Variants of a nanobody against a ParE-like toxin domain-containing protein

The target was a ParE-like toxin domain-containing protein, taken with this sequence: MTLSGNRIPLRIYIGATQILNRYRRGAVRPRRTYQHGYLSLRITHRWRLLSKDGGQHWEAMSHQRYNKELGV

The starting nanobody, numbered sequentially along its chain, was: QVQLQESGGGLVQPGSSLRLSCAASGFVFDFFNMHWVRQAPGKGPEWVSSISPSGRTTNYATSVKGRFSISRDNPSKTLYLQMNSLRPEDSAVYYCAAEPYIDKYSSSESYVYRGQGTQVTVSS

This is the structural model for those sequences.
């Protein structure tokens, strides 16, 4: 399982690692996106995790970029 | 609270081996690149080695390549440095350090977490 991101604040990176740790331990379930069926986890109001490959690779991104990725 | 605790340093003769350990707690260890950095008295810090989160990719400074071996055990959250064929110029305080594993274009981002170090002294 890998985590990537571009220009992510350090606190968001740390938070993302904690959420992904909970996900892989079965403590949290990701949501599936409506149109694409990607996996999504929330870090904060403004930061999201997106996996396009069923949970192997995750990218942390702003909520604004997340909406663009999903065409919303 | 984040903690990195180095151990395994000591006073040894040239040609000896030592194994350094670094115990990590307070962060999700296997999402971080890990590094060994050393600092001799009166000198700036010198990067020694790095290892990727999975342990698959390792890198070494030219001065230690072929003599030192970095490894990690993610279940026990421990980083290691096997040092063989030690020389007097390897004498330094050795620190372990953690770095985010992210793709970045703008950064002078330095190590996020660093331990207090363990002394290695190689004297003839």
């Amino acid at each position: 399982m890998t985590l990537s991101g571009n220009r992510i604040p350090l606190r968001i990176y740390i938070g993302a690692t904690q959420i992904l740790n909970r996900y892989r331990r079965g403590a949290v379930r990701p949501r599936r996106t409506y149109q694409h069926g990607y996996l999504s986890l929330r870090i904060t109001h403004r930061w999201r995790l997106l996996s396009k490959d069923g949970g192997q690779h995750w990218e942390a991104m702003s909520h604004q970029r997340y909406n663009k990725e999903l065409g919303v | 609270q984040v903690q990195l605790q180095e151990s395994g340093g000591g006073l040894v003769q040239p040609g000896s081996s030592l194994r350094l350990s670094c115990a990590a707690s307070g962060f999700v260890f296997d999402f971080f690149n890990m590094h060994w950095v050393r600092q001799a008295p009166g000198k700036g810090p010198e990067w020694v080695s790095s290892i990727s989160p999975s342990g698959r990719t390792t890198n070494y400074a030219t001065s230690v390549k072929g003599r030192f071996s970095i490894s990690r055990d993610n279940p026990s959250k421990t980083l290691y440095l096997q040092m063989n064929s030690l020389r007097p110029e390897d004498s330094a305080v050795y620190y372990c350090a953690a770095e985010p594993y992210i793709d970045k274009y703008s950064s002078s981002e330095s190590y996020v977490y660093r331990g207090q170090g363990t002394q290695v002294t190689v004297s003839s």

The structures and binding changes described here were all computed, not measured in the lab.

The first design carried Pro100Met, and in silico it looked like a large downgrade. In the binder's CDR3 loop, Pro100 had rested against the target's Tyr13, but with methionine there the binder could not be placed reliably. Proline both restrains a loop and offers a compact surface to an aromatic ring, and flexible methionine may have done neither.

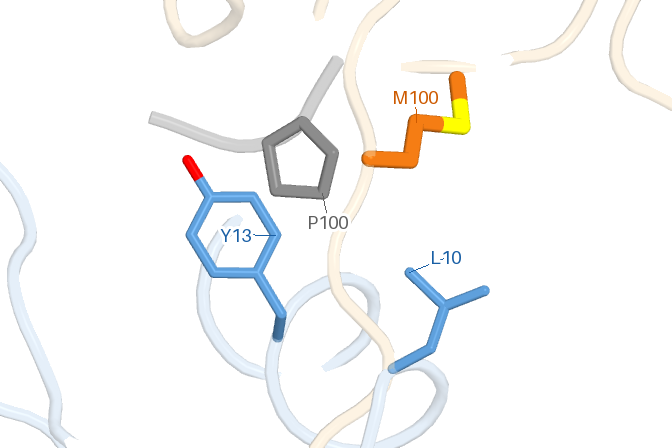
Pro100Met is laid onto the earlier pose near target Leu10 and Tyr13, with the old side chain in gray, the new one in orange and target residues in blue. Throughout, dashed lines are the polar contacts of just the one model drawn; some don't hold up in repeat predictions, and the text doesn't count them.

With Phe31Tyr/Tyr101Glu built in, the binder was predicted to be a far looser partner. Its Phe31, in CDR1, had nestled among target Met1, Leu3, Thr17 and Leu20, and both edited residues had made backbone hydrogen bonds to target Tyr13. No dependable arrangement remained. A hydroxyl may have been unwelcome in that largely nonpolar patch, although the new charge at 101 could equally have been responsible.

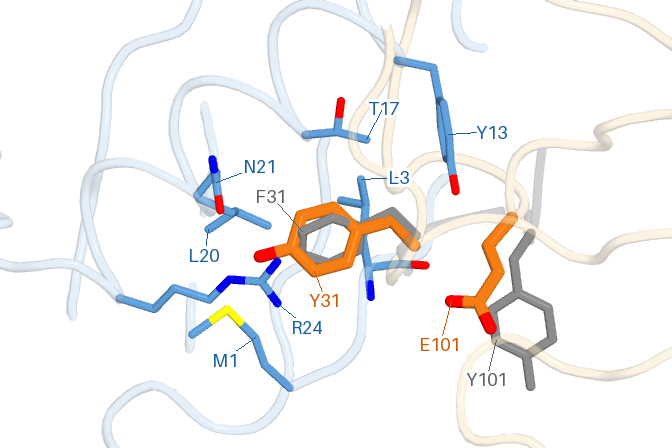
Phe31Tyr/Tyr101Glu is overlaid on the earlier pose, with target residues including Leu3, Tyr13, Thr17 and Leu20.

Asp30Arg was judged likely to be very detrimental to binding, relative to the working design, which was still the starting sequence. Asp30 in CDR1 had formed a salt bridge with target Arg24. The edit brought in a like charge, and repulsion would explain why no clear binding mode emerged.

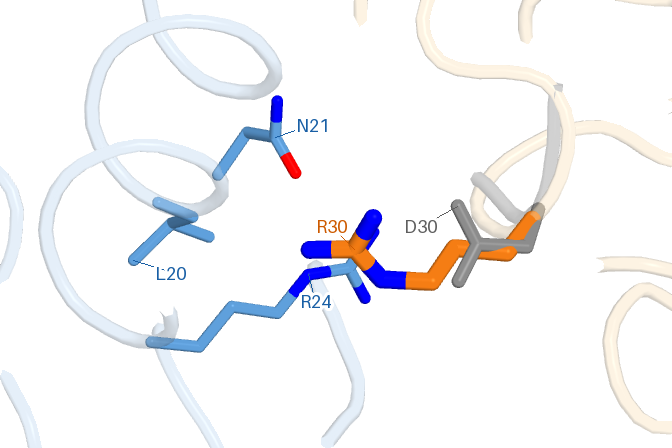
Asp30Arg is superimposed on the earlier pose beside target Leu20, Asn21 and Arg24.

Following Val28Ser, the complex was predicted to be much less stable. Val28 in CDR1 had lain against Thr17, Gln18 and Asn21 on the target's helix, whereas the serine variant had no trustworthy placement. Even polar residues present carbon surfaces, and valine probably covered these better than the smaller serine could.

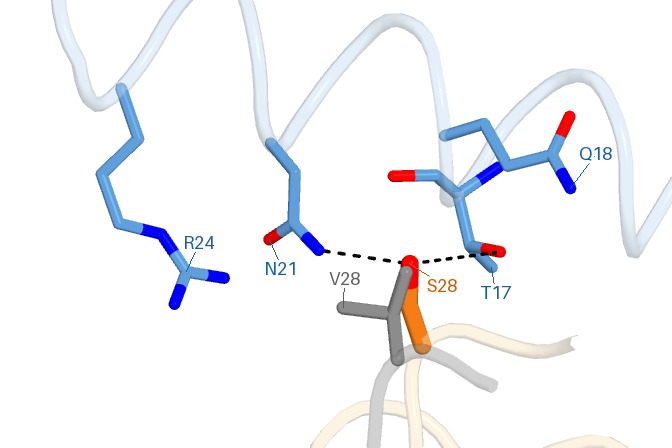
Val28Ser is shown with target Thr17, Gln18, Asn21 and Arg24.

Checked computationally, Val112Tyr looked like a wash. Val112 in CDR3 had leaned on target Leu10, while tyrosine found no lasting contact. That small hydrophobic contact therefore seemed dispensable. The working design kept its valine.

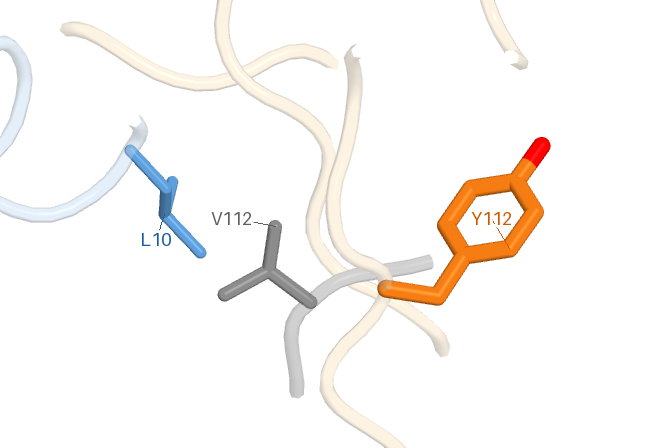
Val112Tyr is shown near target Leu10.

Given Asp103Lys/Lys104Tyr, the binder was expected to be a tighter partner. In CDR3, Asp103 had only grazed target Gly5 and Asn6, and Lys104 had made no consistent contact. Neither replacement engaged the target steadily, so the contacts did not explain the gain, and neither edit could be credited alone. Both were carried into the working design.

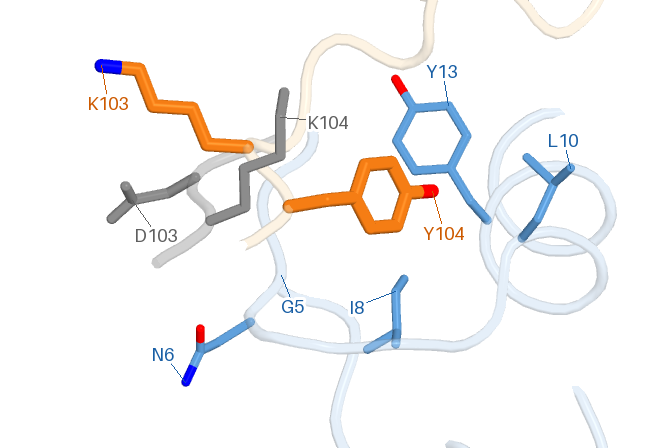
Asp103Lys/Lys104Tyr appears with target Gly5, Asn6, Ile8, Leu10 and Tyr13.

Against that new working design, Asp30Asn/Phe31Asp was predicted to harm binding severely. The binder lost the charge that had paired with target Arg24, along with the ring that had covered target Leu3, Thr17 and Leu20, and its position became uncertain. Putting a carboxylate in a greasy patch was plausibly costly, but the two effects were not separated.

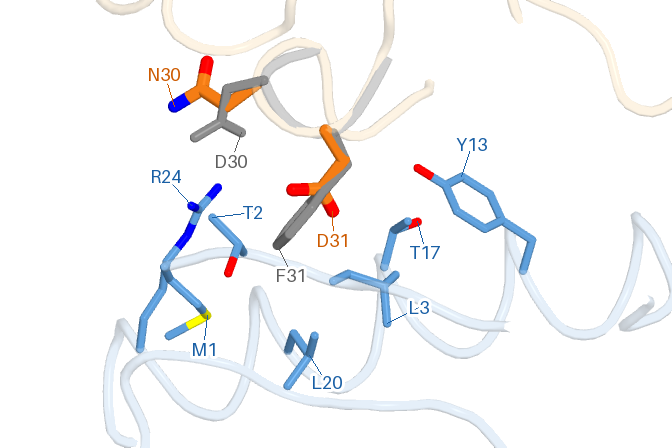
Asp30Asn/Phe31Asp is laid onto the earlier pose, with target residues including Leu3, Thr17, Leu20 and Arg24.

After Pro100Leu, the modelled complex was far less stable. As with methionine, the proline's contact with target Tyr13 gave way to an unresolved binding mode. Hydrophobic character alone seemed insufficient here, which pointed again to proline's shape or stiffness.

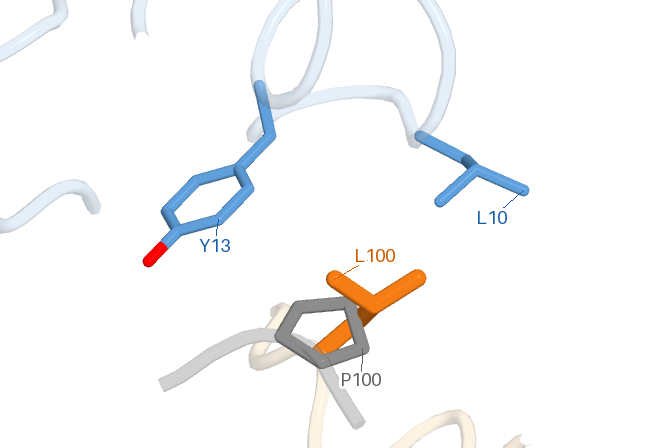
Pro100Leu is shown beside target Leu10 and Tyr13.

Phe31Leu, examined in silico, looked like a major step down. Phe31 had packed against target Leu3, Thr17 and Leu20 and made a backbone hydrogen bond to target Tyr13, but the leucine variant found no convincing fit. Leucine is also nonpolar, so the patch probably needed the reach and flat face of the ring.

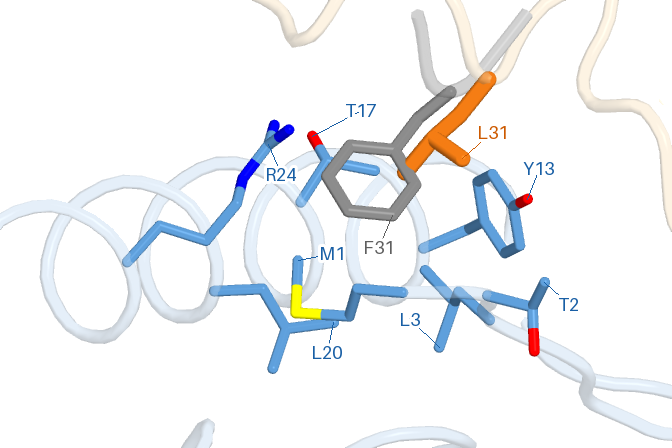
Phe31Leu appears among target residues including Leu3, Tyr13, Thr17 and Leu20.

With Asp30Thr/Tyr105His, the binder was predicted to hold the target much more loosely. Thr30 still reached target Arg24, though through a hydrogen bond in place of the salt bridge. In CDR3, His105 brushed target Ile8, where Tyr105 had lacked a steady partner in the working design. Losing the charge pair seemed the likelier cause, although histidine could have contributed.

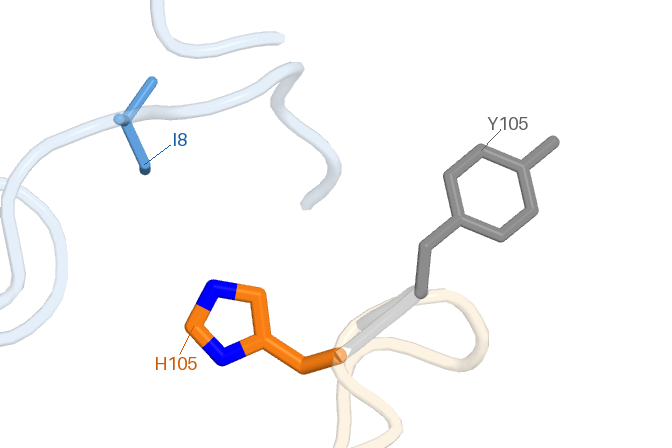
Tyr105His is shown near target Ile8, with the old binder laid onto the new pose.

Ile102Met/Val112Leu was expected to be highly detrimental to binding. In CDR3, Ile102 had touched target Ile8 and Tyr13, and Val112 had touched target Leu10. The variant could not be positioned with confidence. Both edits traded a beta-branched side chain for a longer, more mobile one, which may have disturbed the loop's fit, but their separate shares were unknown.

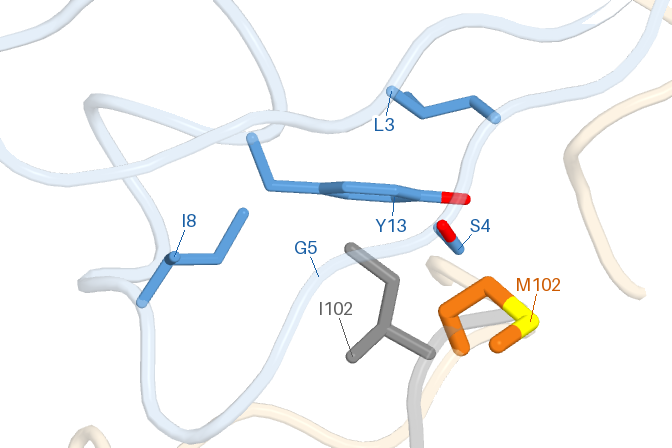
Ile102Met appears with target Leu3, Ser4, Gly5, Ile8 and Tyr13.

Following Tyr105Asp, the complex was computed to be about as stable as before. Neither residue kept up a contact with the target, which probably explained why so drastic a chemical change mattered so little. The edit was not carried forward.

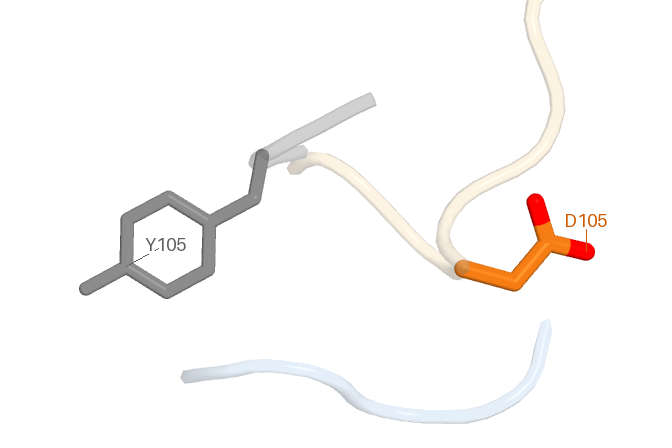
Tyr105Asp is shown with the old binder laid onto the new pose and no target residue close enough to draw.

Tyr104Arg was checked in silico and looked like an upgrade. Neither side chain at this CDR3 position held on to the target, but elsewhere the binder's Phe31 gained packing against target Arg24. The benefit may thus have been indirect, perhaps through a shift in how the binder sat. Arg104 joined Lys103 in the working design.

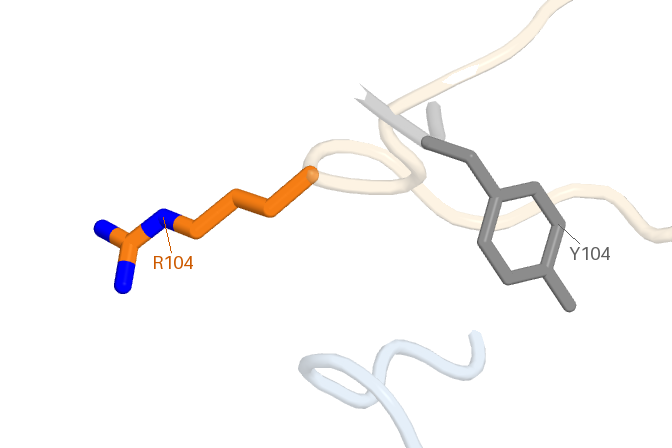
Tyr104Arg is shown with the old binder overlaid on the new pose and no target residue within drawing range.

Once Asp30Gln was introduced, the target was predicted to find the binder a far looser partner. The salt bridge to target Arg24 was no longer possible, and no reliable complex emerged. Glutamine can form hydrogen bonds, but it is neutral and longer than aspartate, and apparently could not stand in for it.

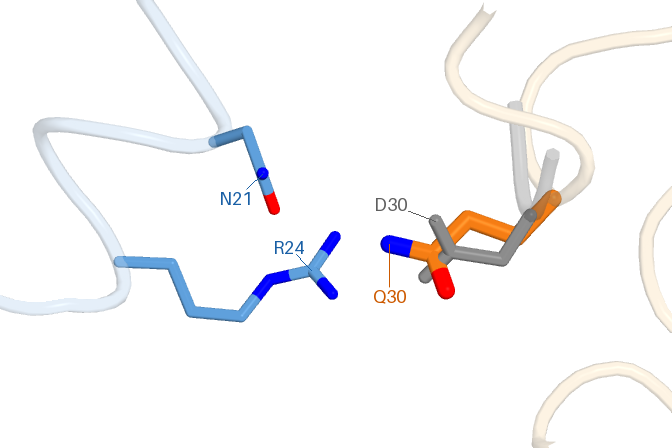
Asp30Gln is shown beside target Asn21 and Arg24.

Pro100Leu/Val112Leu was predicted to be very damaging to binding. In the working design, Pro100 had met target Leu10 and Tyr13, with Val112 also against that leucine, and the edits left the binder's placement in doubt. Pro100Leu alone had already been costly in an earlier background, so it may have been enough to cause this loss.

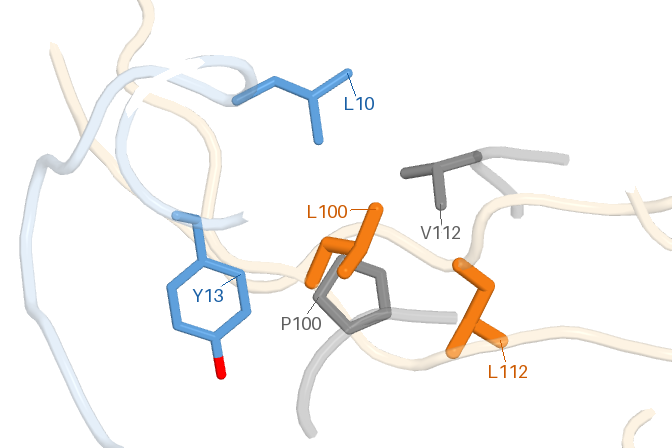
Pro100Leu/Val112Leu appears with target Leu10 and Tyr13.

After Asp30Gly, the computed complex was much less stable. Glycine had no side chain to offer target Arg24, and the binder found no definite position. Extra flexibility in CDR1 may have hurt, but the feature shared by every replacement at 30 was loss of the negative charge.

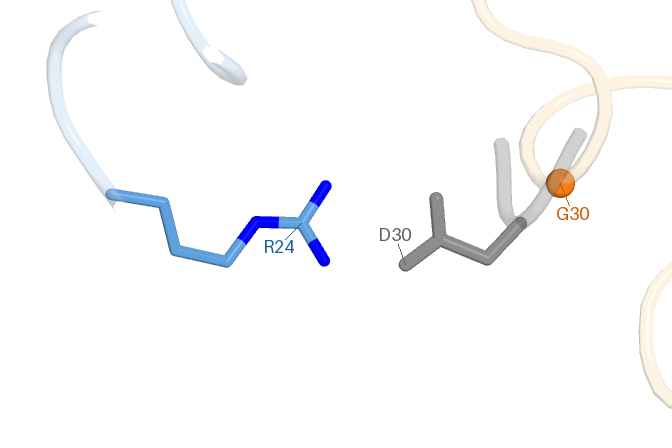
Asp30Gly is shown with target Arg24.

Assessed computationally, Pro100Trp/Ile102Met looked like a large downgrade. Trp100 kept the proline's contacts with target Leu10 and Tyr13 and added target Pro9. However, Met102 lost the isoleucine's hold on Tyr13, and the backbone hydrogen bond from binder Tyr101 to that same target residue disappeared. The bulky indole may have displaced its neighbors, although the methionine could also have been at fault.

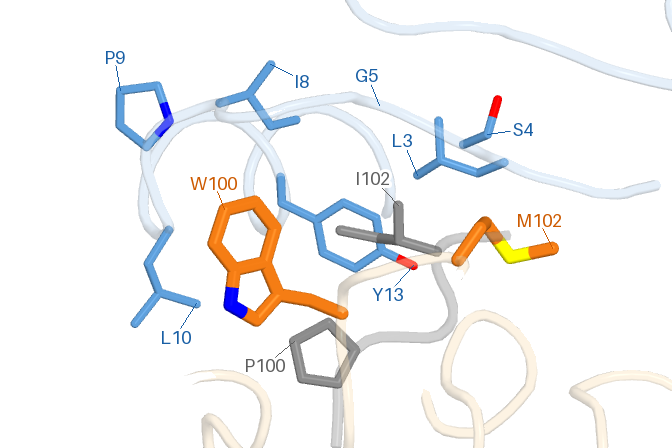
Pro100Trp/Ile102Met appears among target residues including Ile8, Pro9, Leu10 and Tyr13.

When Phe31Leu was made in the current working design, the binder was expected to be a much weaker partner. Here Phe31 had reached target Met1, Leu3, Thr17, Leu20 and Arg24 while keeping its backbone hydrogen bond to target Tyr13. Leucine again gave no credible arrangement, suggesting that Arg104 had not relieved the binder's dependence on the ring.

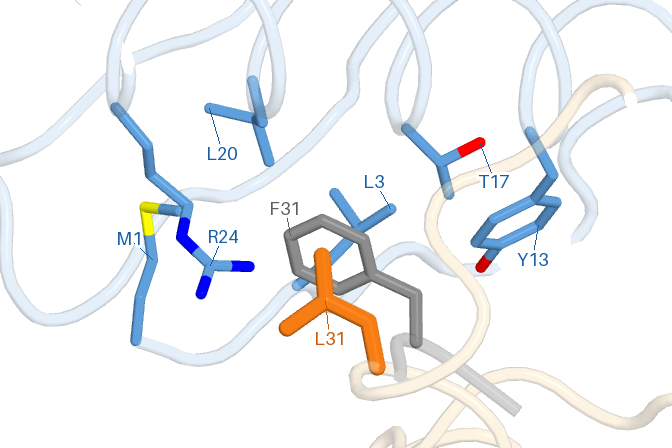
Phe31Leu is shown with target Met1, Leu3, Tyr13, Thr17, Leu20 and Arg24.

Tyr101Pro was predicted to benefit binding relative to the working design. Tyr101 in CDR3 had engaged target Tyr13 through a backbone hydrogen bond, whereas Pro101 packed against it. Consecutive prolines at 100 and 101 may have stiffened the loop in a shape that suited the aromatic ring, outweighing the lost bond. The edit was kept.

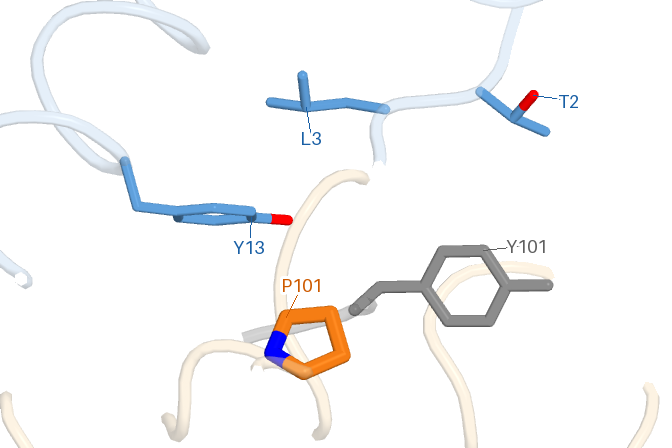
Tyr101Pro is shown with target Thr2, Leu3 and Tyr13.

The best design of the series thus carried Tyr101Pro/Asp103Lys/Lys104Arg. It ranked far above the start, with a confidently predicted interface, and its sequence was: QVQLQESGGGLVQPGSSLRLSCAASGFVFDFFNMHWVRQAPGKGPEWVSSISPSGRTTNYATSVKGRFSISRDNPSKTLYLQMNSLRPEDSAVYYCAAEPPIKRYSSSESYVYRGQGTQVTVSS

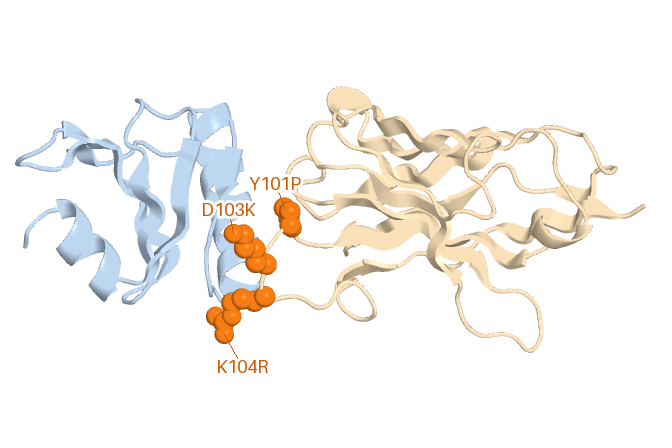
The whole final complex is shown with the target in pale blue, the binder in pale orange and the side chains that differ from the start as orange spheres.

Taken together, the predictions favored a binder that met the target's helical face with both CDR1 and CDR3. In CDR1, they favored a compact nonpolar Val28 against target Thr17, Gln18 and Asn21, a negatively charged Asp30 opposite target Arg24, and an aromatic Phe31 in the patch around target Leu3, Thr17 and Leu20. In CDR3, they favored rigid or branched nonpolar residues, namely Pro100, Pro101 and Ile102, gathered around target Tyr13, although the isoleucine was never edited alone. Lys103 and Arg104 accompanied gains without steady contacts of their own, while binder position 105 tolerated aspartate and 112 tolerated tyrosine.

The changes to avoid, by these predictions, were neutralizing or reversing the binder's charge at 30, shrinking Val28 to serine, giving up the phenyl ring at 31, and replacing Pro100 with a larger hydrophobic side chain.